Single and paired edits to an antibody Fv against a peptidase S24-like protein

The target was a peptidase S24-like protein from Lachnospiraceae, possibly a single domain of a larger protein.

Target sequence: MDKVLEYTRLLEKSSDYRMGEVIPINVIRERKVYYEAVSAGNGSFLDSEDYEMYSSADIPEKADFGVYISGDSMEPLYHNRELIWIEQTEWLENGEIGIFYFDGNAYVKKFQNNRRGAYLVSLNKDYPPIPITESCSFKIFGRVLS

The binder was an antibody Fv with this starting sequence: VH: QVQLQQSGPELVRPGASVKMSCKASGYTFTDYYMHWVKQRPGQALEWIGMINPDEGVVTLNQKFRGKATLNVDKSSNTAYMQLSSLTSEDSAVYYCARLSSSEAYWGQGTTLTVSS VL: DIQMTQSPASLSASVGETVTITCRASENIDNLVTWYQQKQGKSPQLLVYNAAKLAEGVPSRFSGSGSGTQFSLKINSLQPEDFGGYFCQHLKQFSATFGGGTKLEVK

The site centred on a target loop running from Thr89 to Asn94, which contained Trp91 and the acidic Glu90 and Glu93. Nearby lay Gln88, the stretch from Phe111 to Ala118, Lys139 and Ile140. Binder residues carry H: or L: for the heavy or light chain and are numbered sequentially along each chain; unprefixed residues belong to the target. All structures and binding effects described here were computed, not measured in a laboratory. Each variant was made from and compared with the reference, the best design up to that point.

With L:F94V, predicted binding was much weaker than for the starting design. L:Phe94, in CDR-L3, had packed against Phe111 and Ala118, whereas the valine variant could not be placed reliably on the target. The short side chain probably could not replace the ring's broad nonpolar contact.

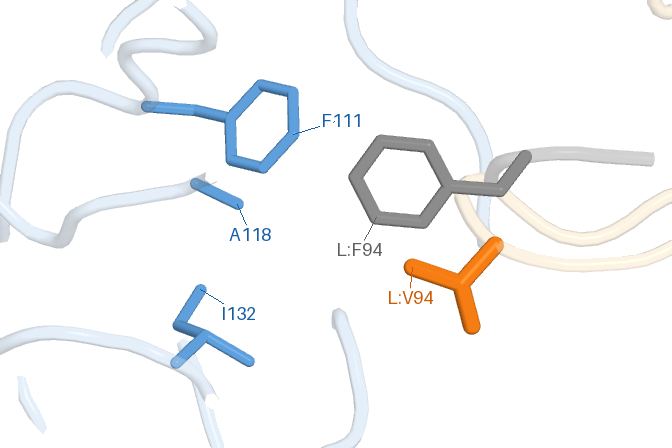
L:F94V beside Phe111 and Ala118, with the old side chain in gray, the new one in orange and target residues in blue. These views use one predicted model apiece and draw its polar contacts as dashes; the description keeps to bonds found in a majority of the models.

H:Y33K also lowered predicted affinity sharply. In CDR-H1, H:Tyr33 had packed against Trp91, Glu93 and Asn94, hydrogen bonded to Asn113 and made a backbone hydrogen bond to Glu93. The lysine variant had no dependable pose, suggesting that a positive charge near Glu93 was no substitute for the ring and its hydroxyl.

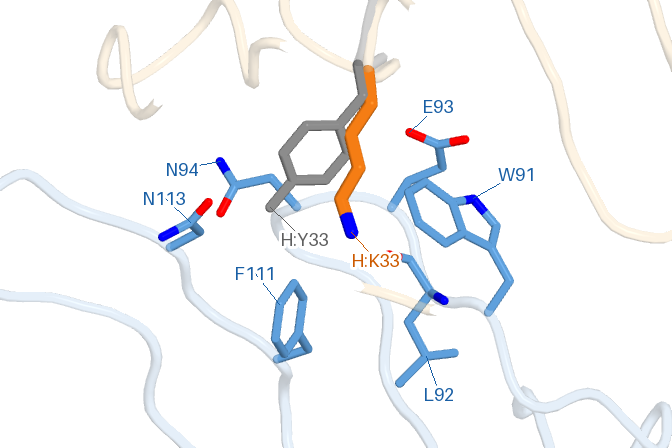
H:Y33K overlaid on the reference pose, with Trp91, Glu93, Asn94 and Asn113.

Combining H:Y33V and H:N52H gave a far poorer predicted binder, whose position on the target was uncertain. Besides removing the tyrosine, the pair replaced H:Asn52 in CDR-H2, which had lain against Asn94 and hydrogen bonded to the Asn113 backbone. The loss could not be divided between the two edits.

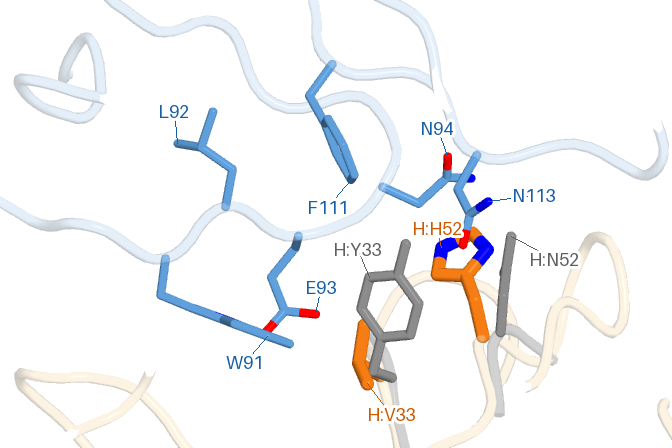
H:Y33V and H:N52H overlaid on the reference pose, with Trp91, Asn94 and Asn113.

H:Y32R raised predicted affinity and became the reference. Both tyrosine and arginine packed against Glu93 from this CDR-H1 position, so the contacts did not explain the gain. A positive charge may have suited the acidic surroundings, although no salt bridge appeared.

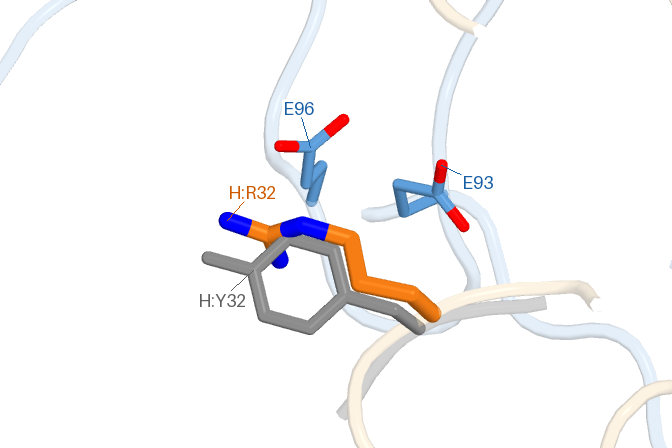
H:Y32R with Glu93 and Glu96.

The modelled interaction got weaker with L:Q93I. Isoleucine in this CDR-L3 position kept the backbone-to-backbone hydrogen bond with Glu90 and the packing on Phe111 and Ile140. It lost the glutamine's contact with Trp91 and its hydrogen bond to the Leu92 backbone. The position therefore seemed to need a polar tip despite its hydrophobic neighbours.

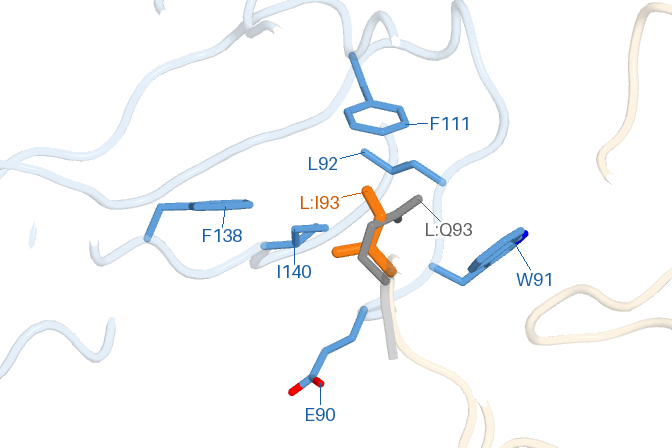
L:Q93I among Glu90, Trp91, Leu92, Phe111 and Ile140.

After H:V57L, predicted affinity fell steeply. H:Val57 in CDR-H2 had rested against Asn114 and Arg115, and no trustworthy complex emerged with leucine. As both residues are nonpolar, the extra length or different branching was a plausible cause.

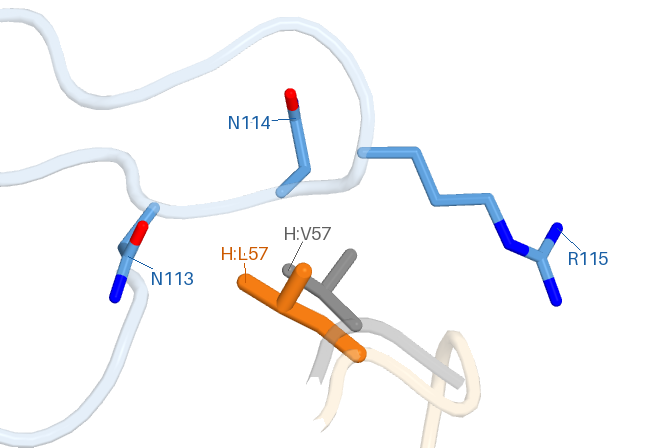
H:V57L beside Asn113, Asn114 and Arg115.

L:L91S made predicted binding much weaker and left the binding mode unresolved. L:Leu91 in CDR-L3 had been one of several side chains packed around the target's Trp91. A small, polar serine would probably have left part of that indole ring uncovered.

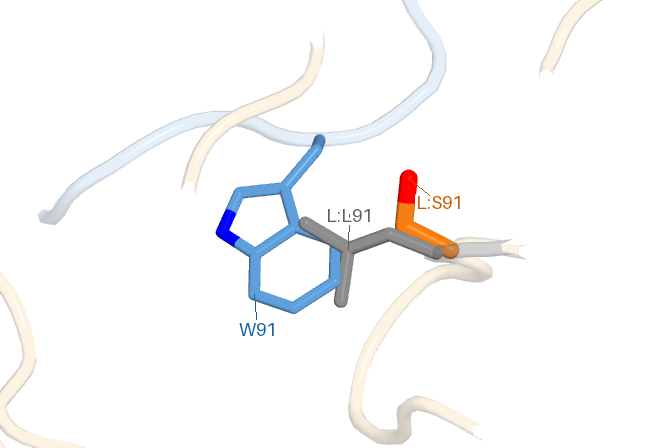
L:L91S with the target's Trp91.

The H:S102L variant was a far poorer predicted binder, again without a reliable placement. H:Ser102 in CDR-H3 had only grazed Lys62 and Glu87, so lost contacts hardly accounted for the result. Leucine may have crowded this charged edge of the site or disturbed the binder's loop.

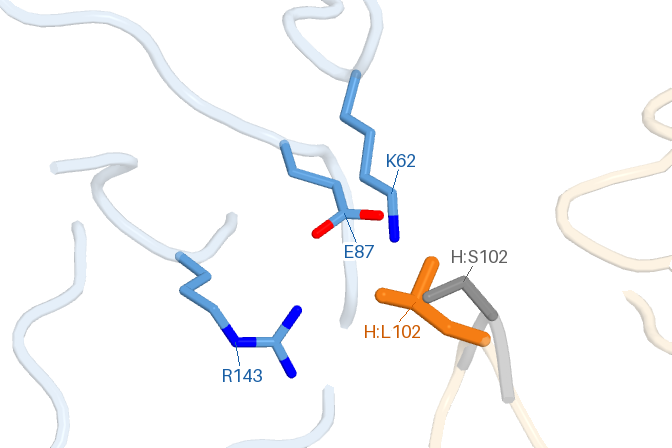
H:S102L near Lys62, Glu87 and Arg143.

For H:Y33L, predicted affinity was much lower, and the model did not settle on a pose. Leucine retained hydrophobic character but had neither a flat ring to lay against Trp91 nor a hydroxyl for Asn113. Together with the lysine result, this suggested that a long or nonpolar side chain alone was insufficient.

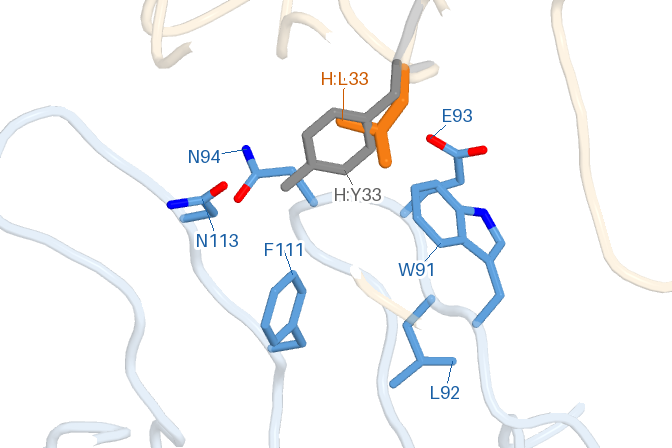
H:Y33L overlaid on the reference pose, with Trp91, Glu93, Asn94 and Asn113.

H:S100K left predicted binding essentially unchanged and was not retained. The CDR-H3 serine had scarcely reached Trp91, whereas lysine packed against Trp91 and Arg143 and formed a salt bridge with Glu96, at the price of placing its charge near the positive Arg143. Elsewhere, L:Asn50 gained a hydrogen bond to the Gln88 backbone, and H:Ser101 lost its bond to Thr89. These gains and losses apparently cancelled.

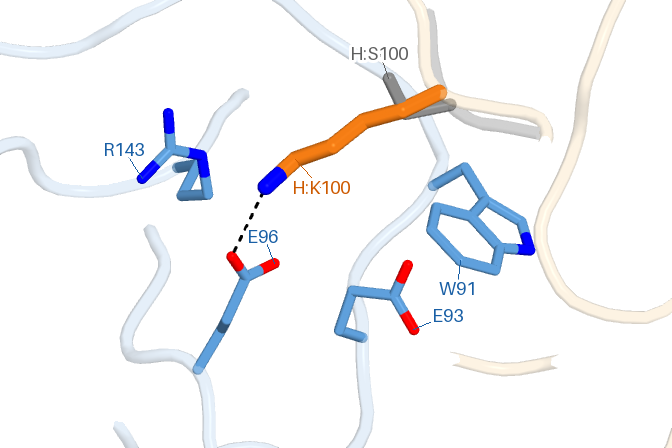
H:S100K with Trp91, Glu96 and Arg143.

With L:F94L, the modelled interaction got much weaker. The phenylalanine had packed against Phe111 in the reference, but the leucine variant yielded no credible arrangement. Leucine is larger than valine, so restoring some nonpolar bulk did not appear to be enough.

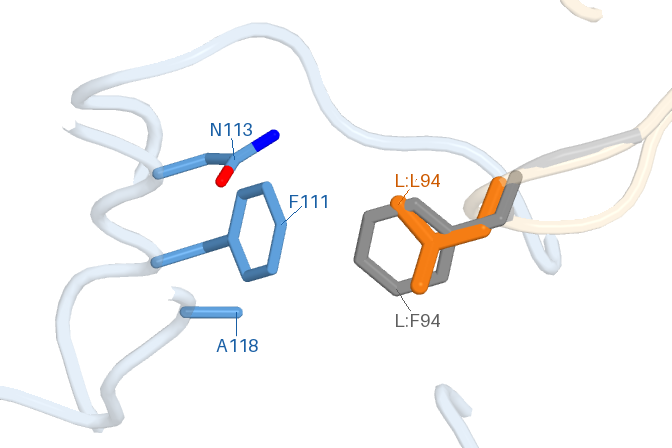
L:F94L beside Phe111, Asn113 and Ala118.

L:F94M likewise caused a large fall in predicted affinity and left the pose in doubt. Even a long, flexible methionine did not stand in for the contact with Phe111. Valine, leucine and methionine all lack an aromatic ring, which pointed to ring-on-ring packing as the likely requirement.

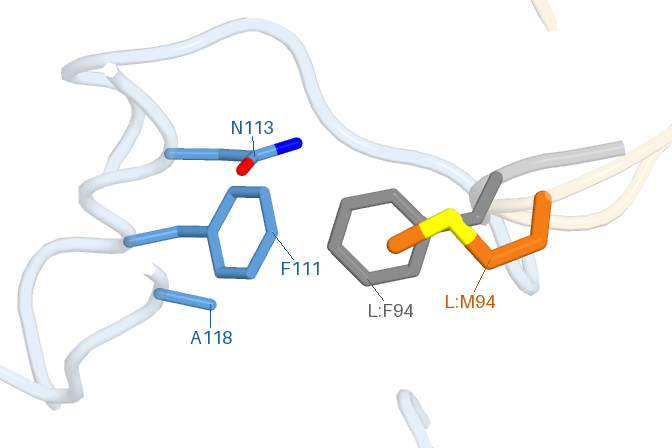
L:F94M beside Phe111, Asn113 and Ala118.

When H:Y33W and H:H35Q were made together, predicted binding was far weaker. Tryptophan kept the packing on Trp91 and Glu93 and the backbone bond to Glu93, but lost Asn94 and merely packed against Asn113 instead of hydrogen bonding to it. H:Gln35 in CDR-H1 touched Trp91 as the histidine had, while L:Gln93 lost its contact with that residue. The missing hydroxyl was consistent with the other results at H:Tyr33, but neither edit could be blamed alone.

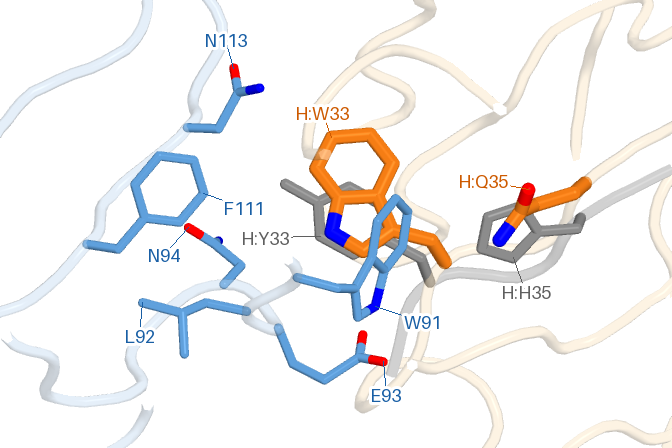
H:Y33W and H:H35Q with Trp91, Glu93, Asn94 and Asn113.

The pair H:N52G and L:K92R produced a better predicted binder, which became the reference. Glycine gave up the asparagine's hydrogen bond to the Asn113 backbone and made no persistent target contact. In CDR-L3, L:Lys92 had only brushed Glu90 and Trp91, whereas arginine packed against Glu90 and formed a salt bridge with it. L:Gln93 also gained packing on Leu92. The salt bridge was a plausible source of the gain, although the edits were not tested separately.

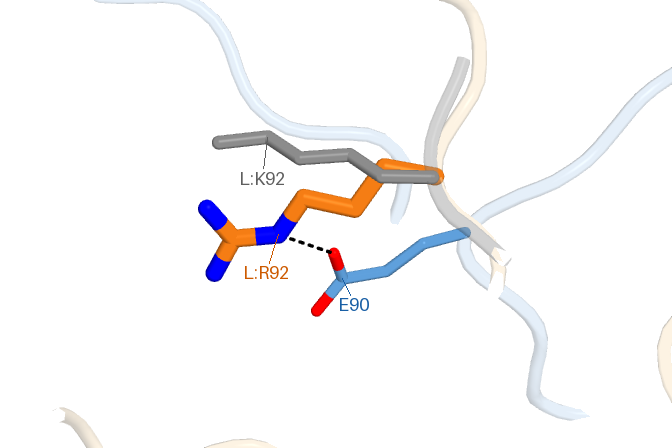
L:K92R with Glu90.

L:D30E made little difference to predicted affinity and was not kept. In CDR-L1, L:Asp30 had hydrogen bonded to Gln88 and formed a salt bridge with Lys139, while sitting close to the like-charged Glu90. Glutamate only packed against Gln88. Relief of the repulsion may have offset the loss of the polar contacts.

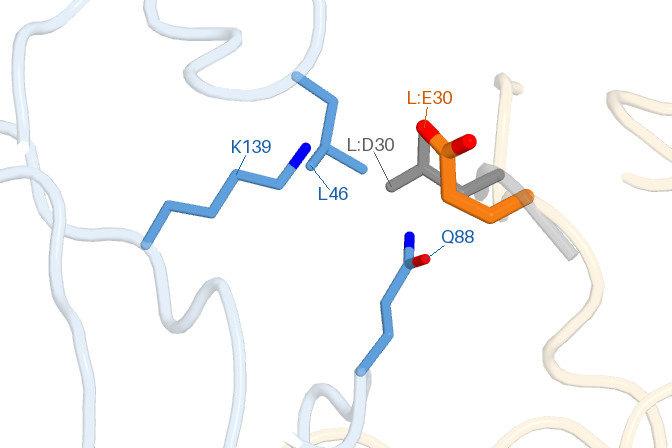
L:D30E with Gln88 and Lys139.

Predicted binding was stronger with H:G52Q, and this variant became the reference. Where glycine had offered no lasting contact, glutamine packed against Asn94, while H:Tyr33 lost its own contact with that residue. The longer, neutral amide probably suited this polar surface, and the gain came without restoring the original hydrogen bond to Asn113.

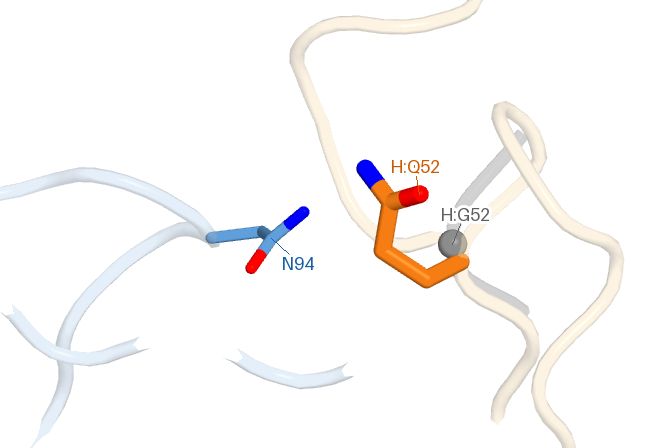
H:G52Q with Asn94.

Repeated on the new reference, L:D30E again left the modelled interaction about the same, and aspartate was retained. Glutamate preserved the packing on Gln88 but lost the hydrogen bond to it, the salt bridge with Lys139 and the close approach to Glu90. The same trade appeared to balance in both backgrounds.

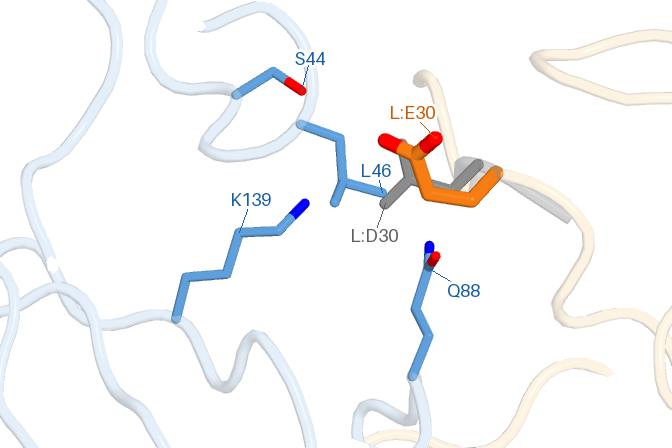
L:D30E with Leu46, Gln88 and Lys139.

The best design overall differed from the start by H:Y32R, H:N52Q (reached through glycine) and L:K92R. Its predicted affinity was much higher than that of the starting design, and its interface was modelled with confidence.

Final sequence: VH: QVQLQQSGPELVRPGASVKMSCKASGYTFTDRYMHWVKQRPGQALEWIGMIQPDEGVVTLNQKFRGKATLNVDKSSNTAYMQLSSLTSEDSAVYYCARLSSSEAYWGQGTTLTVSS VL: DIQMTQSPASLSASVGETVTITCRASENIDNLVTWYQQKQGKSPQLLVYNAAKLAEGVPSRFSGSGSGTQFSLKINSLQPEDFGGYFCQHLRQFSATFGGGTKLEVK

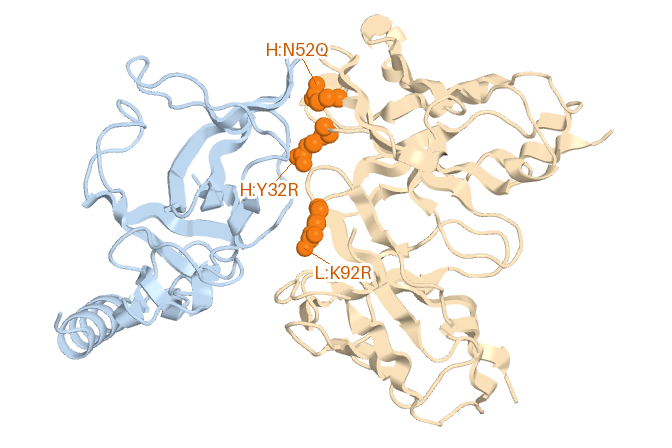
The final complex, with the target in pale blue, the binder in pale orange and side chains that differ from the start as orange spheres.

Overall, the predictions favored a binder that enclosed Trp91, using H:Tyr33, H:His35, H:Met50, L:Leu91 and L:Gln93, with a backbone hydrogen bond from H:Leu99. They favored tyrosine at H:33 for its ring and its bond to Asn113, phenylalanine at L:94 against Phe111, a sizeable nonpolar residue at L:91, and glutamine at L:93 to reach the Leu92 backbone. Around this core, they favored arginine at H:32 beside Glu93, a neutral glutamine at H:52 against Asn94 and, on the evidence of a paired edit, arginine at L:92 against Glu90. Either acidic residue served at L:30, and lysine at H:100 brought no net benefit. The changes to avoid, by these predictions, were replacing the aromatic ring at H:33 or L:94, shrinking L:Leu91 to serine, removing the polar tip of L:Gln93, and putting leucine in place of the smaller H:Val57 or H:Ser102.